The binder covers a broad face of a DUF4265 domain-containing protein from Bacteroidota, made up of an exposed strand edge and a neighbouring hydrophobic patch ringed by charged residues. No binding was measured, and all structures and outcomes described here are computed predictions.

Target sequence: MDKKVILTYYDVEDKLAEEVLWIEPINEKVTYQVKSIPFFAPNIAYNDIIAVEEDNGHLYFDDIVEASEHSTIQIVFFKKEKIVEVLKDIETLKCSWEGMHEQKLLAIDVSPEINYKEIRDYLEKQFENKIFDYKEACLSEKHLNDLK

Starting sequence of the 85-residue minibinder: QRQRDRDDDRDDDDDDDEARYYLEIILWYVDVQRRRGSDNVELMHLFLRTLLEDVDDVSDADVDEIFAATDTDDIRSRFKAIFGL

Computed backbone of the complex, before any changes:
Amino acid sequence: MDKKVILTYYDVEDKLAEEVLWIEPINEKVTYQVKSIPFFAPNIAYNDIIAVEEDNGHLYFDDIVEASEHSTIQIVFFKKEKIVEVLKDIETLKCSWEGMHEQKLLAIDVSPEINYKEIRDYLEKQFENKIFDYKEACLSEKHLNDLK
Amino acid sequence: QRQRDRDDDRDDDDDDDEARYYLEIILWYVDVQRRRGSDNVELMHLFLRTLLEDVDDVSDADVDEIFAATDTDDIRSRFKAIFGL
Repeated sequence: MDKKVILTYYDVEDKLAEEVLWIEPINEKVTYQVKSIPFFAPNIAYNDIIAVEEDNGHLYFDDIVEASEHSTIQIVFFKKEKIVEVLKDIETLKCSWEGMHEQKLLAIDVSPEINYKEIRDYLEKQFENKIFDYKEACLSEKHLNDLK
Repeated sequence: QRQRDRDDDRDDDDDDDEARYYLEIILWYVDVQRRRGSDNVELMHLFLRTLLEDVDDVSDADVDEIFAATDTDDIRSRFKAIFGL
């Protein structure tokens, strides 16, 4: 059964903001696996195993129990007419994505078997061409090693 | 590989929630520029134009007003004035 977790993070003014992610239970009410890609929250990735705390029927993120070695990239577009082309590029690079296309946002999941150097080169090229800007919201140790 | 439309989970009639959502996106991109060590006026303008172009009752002058902001408190204040928050 699909569940939701509330992640809190601090915005640029140190105010709390929230993002809701989909999760699946590993051990009910104790640990869950992340099953969506965050658009805003940092330091979390698809398939991470997390601990949660329940408060008034809501589940709140507590801590990472086991990192999945996936990475999370968050994208904002400068040119909406390029979104479809970028989605094709992302799929060619073997990455999964979730989009809020009316808001011209993409969230990208980079699985551990992917060579991140190819991803980083693509991202920087699109930024240099003023297609989009991006945030490396969560880079796994495996993907950091790809860049060495 | 999927498209997820967060607006399908939110009623478009709730203008306050929608406006706060756009503000969250704007502040998020400010963070992106700060991580690059950049305060790139041209890129912020491109971003705001693209983000807000399909939002009703937001004029070019409104976007220019947000764009002229000097810090995040200023961004927040100008945005709230535009959306009547």

The binder's first strand pairs with the target at Trp97 and Gly99, while its first two helices lie across target Phe40, Val76 and Phe78. Every edit is in the binder, and each step is built on and compared with the incumbent, the best design so far.

Step 1 makes R4H and R36L. Strand residue Arg4 forms a salt bridge with target Glu98, and Arg36 in the first helix bridges to target Glu124 and Asp133. The pair is predicted to underperform the incumbent and is dropped. His4 keeps a backbone hydrogen bond but no salt bridge, and Leu36 makes no lasting contact. Removing positive charges beside acidic partners is a plausible cause, though the edits cannot be separated.

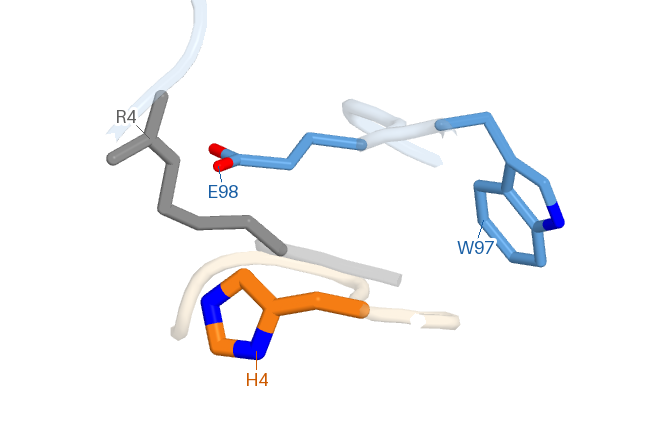
R4H near target Trp97 and Glu98, with the old binder overlaid on the new pose, the old side chain gray, the new one orange and target residues blue. Each close-up shows one of several predicted models, with close polar atoms joined by dashes; some don't hold up in repeat predictions, and the text doesn't count them.

Step 2 makes Q1R and Q3R at the N-terminus. Both glutamines rest on target Trp97, and Gln3 hydrogen-bonds to target His101. So edited, the binder is expected to bind about as well, and the incumbent stays. Neither arginine settles on the target, suggesting that the glutamine contacts contribute little.

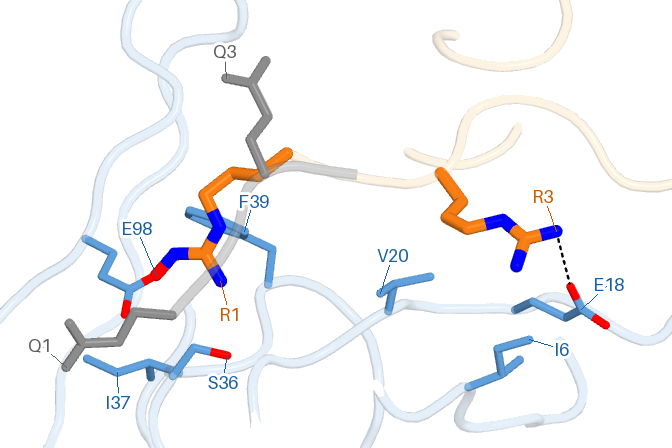
Q1R and Q3R, with the old binder overlaid on the new pose, and target residues including Ile37, Phe39 and Glu98.

Step 3 makes I25L and W28P in the first helix. Ile25 contacts target Phe40, Gln103 and Leu105, while Trp28 lies against target Phe40, Val76 and Lys135 and hydrogen-bonds to Gln74. Predicted binding falls sharply, and the pair is rejected. The variant has no reliable placement on the target. Proline removes a large ring and tends to break helices, making it the likelier culprit, although it is not tested alone.

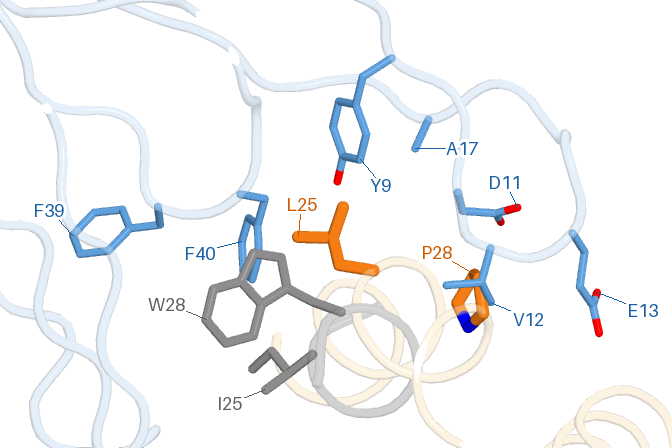
W28P and I25L laid onto the earlier pose, with target residues including Tyr9, Val12 and Phe40.

Step 4 makes V32L, one turn beyond Trp28, where the valine touches target Lys135. The variant is predicted to outperform the incumbent and replaces it. Leu32 keeps that contact, and binder Arg36 gains a hydrogen bond to the backbone of target Tyr134, though binder Asp31 loses its bridge to Lys135. Leucine's longer reach and greater helix preference may seat this segment better.

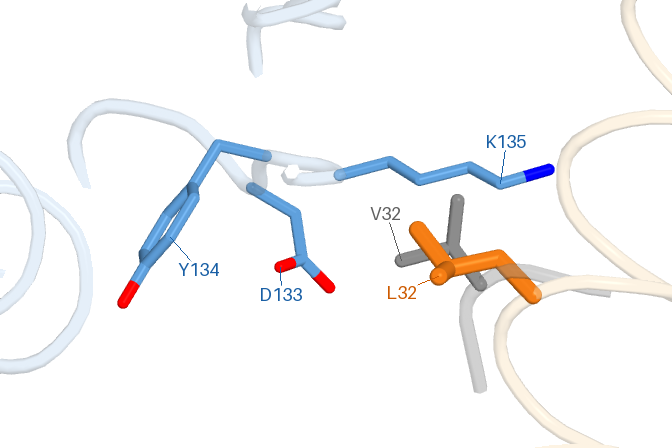
V32L beside target Asp133, Tyr134 and Lys135.

Step 5 makes L32T and D54Y. Leu32 rests on target Lys135, and Asp54, just past the second helix, bridges to target Lys80 and Lys104. This binder is expected to bind far worse and is discarded. No dependable pose emerges. Threonine is short, polar and less suited to a helix, and tyrosine cannot balance two lysines, so either edit could be responsible.

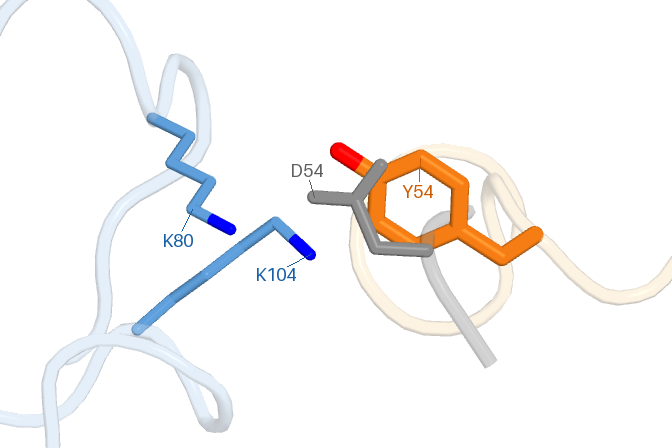
D54Y near target Lys80 and Lys104.

Step 6 makes E24M in the first helix, where the glutamate hydrogen-bonds to target Tyr9. Predicted binding stays put, as does the incumbent. Met24 gives up that bond and leans on target Phe40, apparently an even exchange of polar for nonpolar contact.

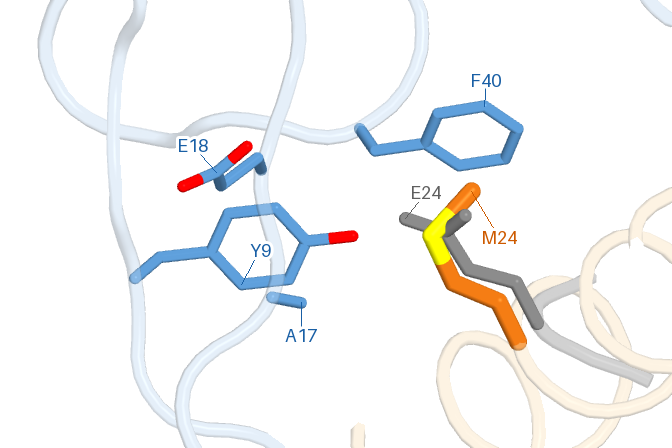
E24M among target Tyr9, Ala17, Glu18 and Phe40.

Step 7 makes R2Y. This strand arginine touches target Tyr46, and its backbone bonds to target Ser96 and Trp97. The variant is predicted to match the incumbent and is not retained. Tyr2 preserves these contacts and adds packing on target Ile37, Ser96 and Glu98. The shared backbone pairing probably matters more here than the side chain.

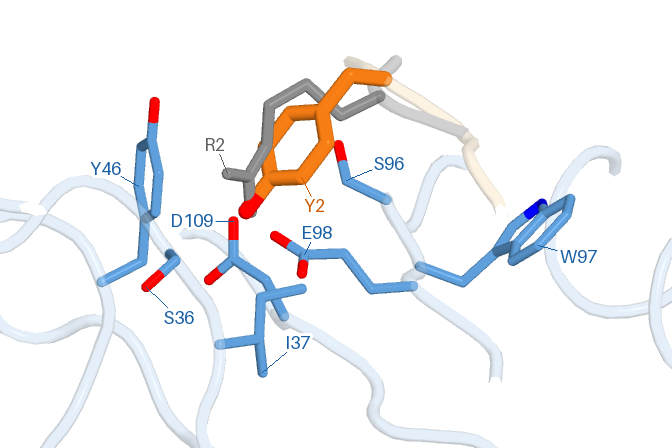
R2Y with target residues including Ile37, Tyr46, Ser96 and Trp97.

Step 8 makes D7E, L46F, E53W and R76K. Loop residue Asp7 grazes target Met100 to Gln103. In the second helix, Leu46 contacts target Phe78 and Glu53 bridges to target Lys80, while Arg76 in the fourth bridges to target Asp11 and Glu13. With these edits the binder is expected to bind worse, so none is kept. Phe46 still meets Phe78 and adds target Lys130, but the other new residues find no stable partner. The lost salt bridges may explain the decline.

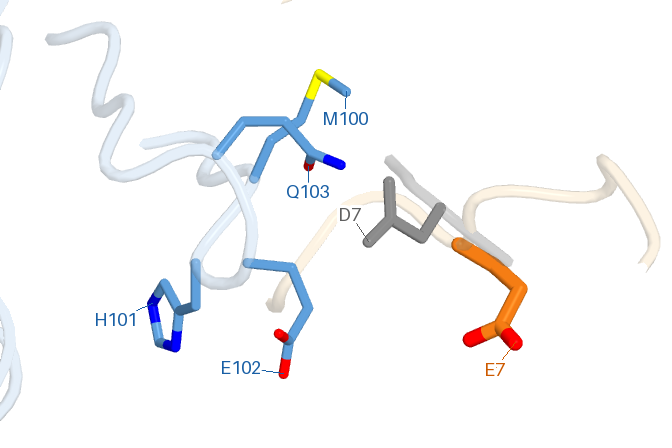
D7E near target Met100, His101, Glu102 and Gln103.

Step 9 makes R34H and E42A. Arg34 in the first helix only brushes target Val12, and Glu42 in the second bridges to target Lys130. Predicted binding holds level, and the incumbent remains. His34 settles against Val12 while Ala42 loses contact, so the Lys130 bridge appears dispensable or is offset by new packing.

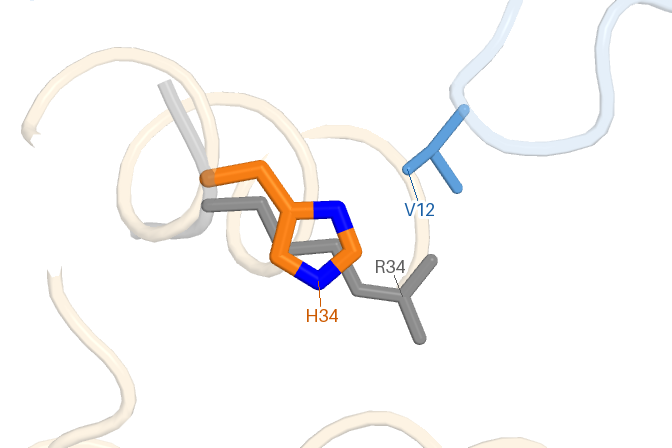
R34H beside target Val12.

Step 10 makes E24R and L43N. Glu24 hydrogen-bonds to target Tyr9, and Leu43 in the second helix lies against target Phe78 and Phe127. The pair is predicted to outperform the incumbent and is carried forward. Arg24 touches target Phe40 and bonds to the backbone of target Glu18. Asn43 keeps Phe78 and bonds to target Lys130. Because methionine at position 24 reached Phe40 without benefit, the new polar contacts are the more plausible source, although neither edit is isolated.

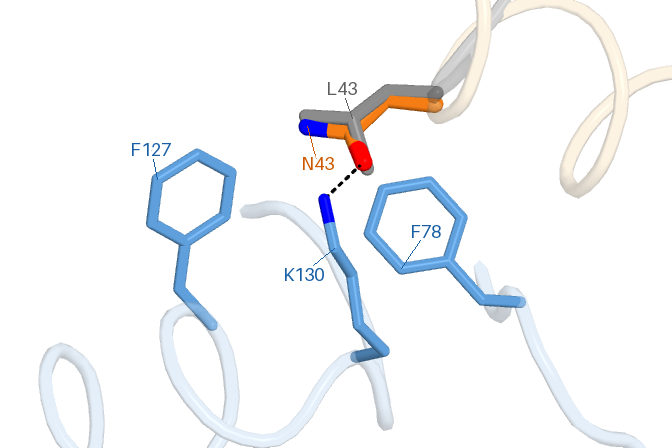
L43N with target Phe78, Phe127 and Lys130.

Step 11 makes D9L in the loop after the strand, where the aspartate skims target Trp22. The binder is expected to bind no differently, and the edit is left out. Leu9 merely grazes target Val20, probably too peripheral for its hydrophobicity to count.

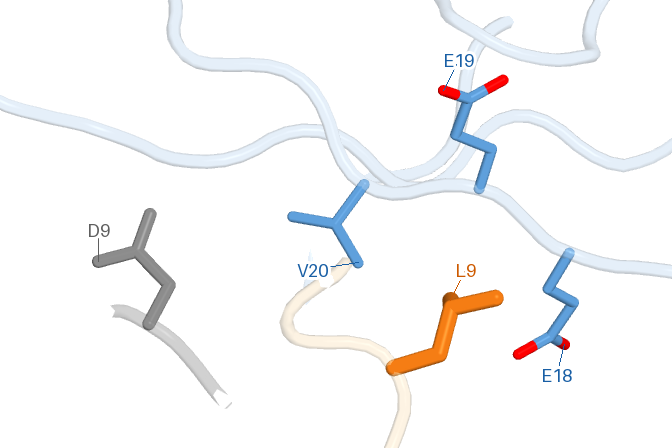
D9L, with the old binder overlaid on the new pose, near target Glu18, Glu19 and Val20.

Step 12 makes Q1N and D31E. Gln1 now bonds to the backbone of target Glu91 and Cys95, and Asp31 in the first helix touches target Val12. Predicted binding is essentially unchanged, and the incumbent stands. Asn1 bonds to Glu91 and the target Trp97 backbone, and Glu31 stays on Val12. These conservative edits seem only to rearrange comparable contacts.

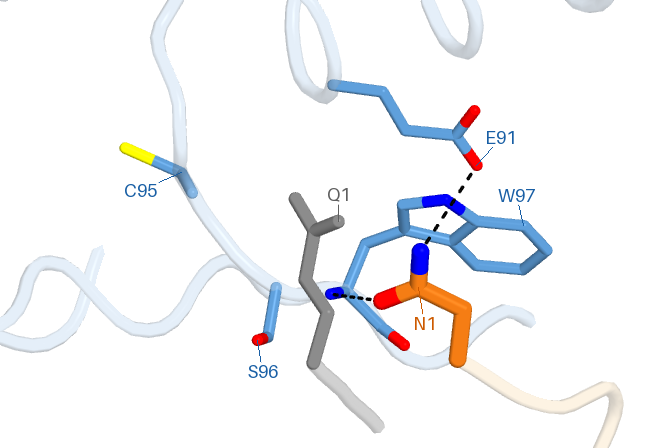
Q1N, with the old binder overlaid on the new pose, beside target Glu91, Cys95, Ser96 and Trp97.

Step 13 makes D31E and L32R, where the old residues touch target Val12 and Lys135, respectively. The pair is predicted to match the incumbent and is set aside. Glu31 adds a bridge to Lys135. Arg32 still lies along that lysine, bridges to target Asp133 and bonds to the Tyr134 backbone. Its long aliphatic stem may stand in for leucine, but the extra polar contacts bring no net gain.

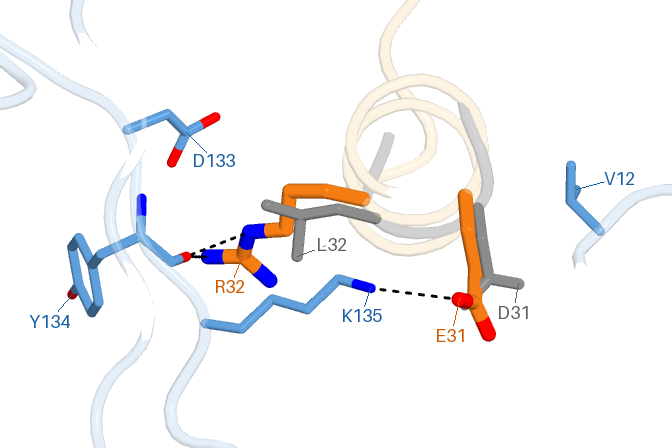
L32R and D31E with target Val12, Asp133, Tyr134 and Lys135.

Step 14 makes R4H and I25K. Arg4 pairs with the backbone of target Trp97 and Gly99 and bridges to Glu98, while Ile25 sits on target Phe40, Gln103 and Leu105. The resulting binder is expected to bind worse and is not adopted. His4 loses the bridge and the Trp97 bond. Lys25 keeps its neighbours and bonds to the Gln103 backbone, but brings charge into a largely nonpolar site. The echo of step 1 casts suspicion on R4H without isolating it.

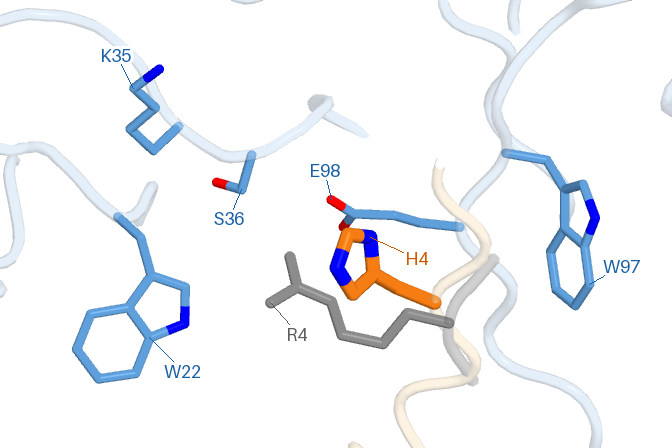
R4H with target residues including Trp22, Trp97 and Glu98.

Step 15 makes Q1N alone, replacing the glutamine bonded to the backbone of target Glu91 and Cys95. Predicted binding does not move appreciably, so the incumbent stays. Asn1 makes only glancing contact, again suggesting that the chain end carries little weight.

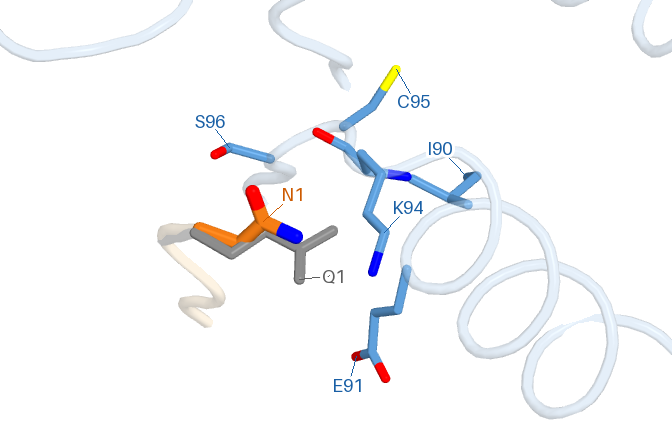
Q1N near target Glu91, Lys94, Cys95 and Ser96.

Step 16 makes Q1N, Q3F, D5N and Y21M. Gln1 bonds as before, Gln3 touches target Glu91 and Trp97, and Asp5 skims target Trp97 and Gly99. Tyr21 in the first helix contacts target Phe40, Met100 and Gln103. The set is predicted to outperform the incumbent, and all four edits are kept. Asn1 remains marginal, Phe3 lies on Glu91 and Trp97, Asn5 bonds to the target His101 backbone, and Met21 keeps the tyrosine's partners. Since Q1N alone is neutral, the gain probably lies among the others, perhaps in aromatic packing, the new bond or methionine's flexible fit.

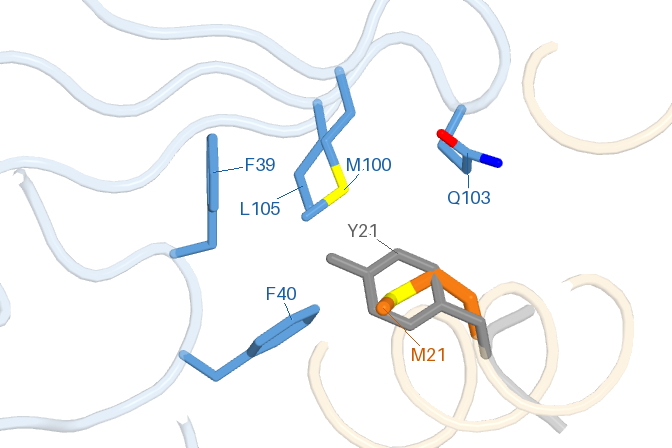
Y21M with target residues including Phe40, Met100 and Gln103.

Step 17 makes D31E and T72I. Asp31 touches target Val12, and Thr72 in the fourth helix touches target Val12 and Glu13, hydrogen-bonding to the latter. This binder is expected to bind worse, and the pair is dropped. Both new residues keep the packing, but isoleucine cannot form the bond. D31E is tolerated in earlier pairs, which points toward T72I. However, the same bond disappears without penalty in other steps, so the contacts do not fully explain the result.

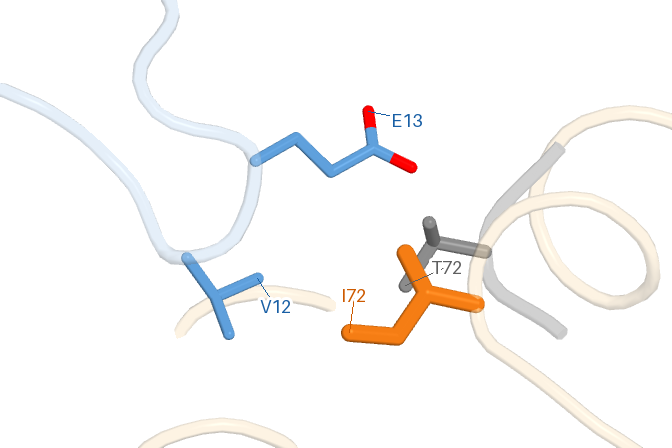
T72I beside target Val12 and Glu13.

Step 18 makes N5D, L32R, T50V and S59T. Asn5 bonds to the target His101 backbone, and Leu32 touches target Lys135. Thr50 in the second helix sits among target Phe77, Phe78, Lys80 and Lys104, bonding to the Phe78 backbone, while loop residue Ser59 has no partner. Predicted binding stays about level, and the incumbent is retained. Asp5 loses contact, Val50 keeps the packing but not the Phe78 bond, and Thr59 remains free. Arg32 again engages target Asp133 and Tyr134, so gains and losses may cancel.

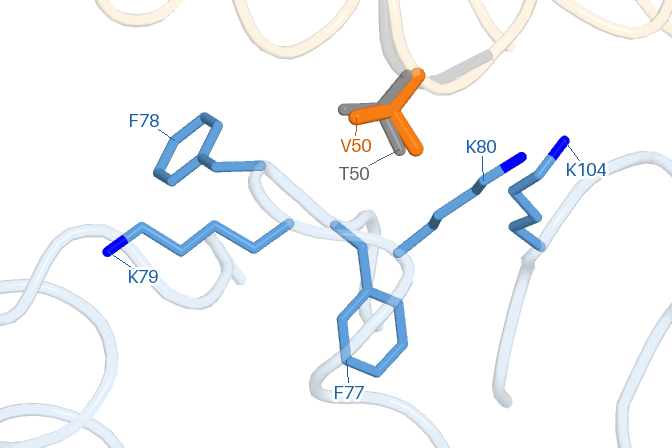
T50V among target Phe77, Phe78, Lys80 and Lys104.

The best design comes from step 16 and carries Q1N, Q3F, D5N, Y21M, E24R, V32L and L43N. Its interface is modelled with confidence, and it is predicted to bind far better than the starting design.

Final sequence: NRFRNRDDDRDDDDDDDEARMYLRIILWYVDLQRRRGSDNVENMHLFLRTLLEDVDDVSDADVDEIFAATDTDDIRSRFKAIFGL

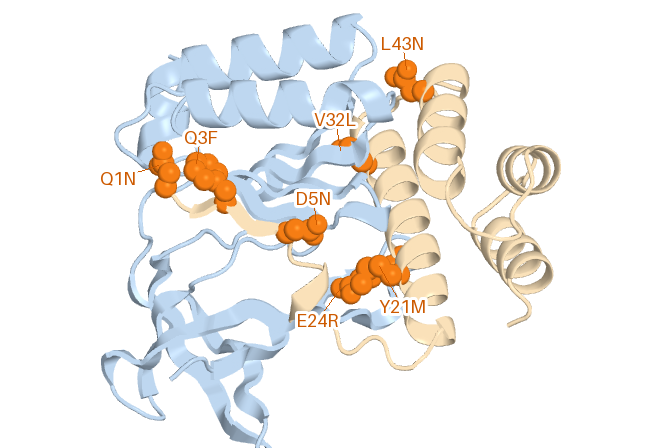
The final complex, with the target pale blue, the binder pale orange and side chains that differ from the start as orange spheres.

For this target, the predictions favor a binder strand paired with target Trp97 and Gly99, with arginine at binder position 4 facing Glu98. Alongside it, they favor nonpolar and aromatic helix residues over target Phe40, Val76, Phe78 and Leu105, supplied by binder Met21, Ile25, Trp28, Tyr29, Leu46 and Phe47. Position 32 suits a long side chain against target Lys135, with leucine the only edit shown to improve the prediction by itself. Binder Phe3, Asn5, Arg24 and Asn43 belong to favorable combinations, though their individual shares are unknown.

Around the rim, the favored designs keep complementary charges: binder Arg36 toward target Asp133, Arg76 toward target Asp11 and Glu13, and Glu53 and Asp54 toward target Lys80 and Lys104. Binder positions 1, 2 and 9 tolerate the changes tried. On evidence from combined edits, the predictions argue against proline at position 28, lysine at 25, histidine at 4, threonine at 32, isoleucine at 72, and replacing these rim charges with hydrophobic side chains.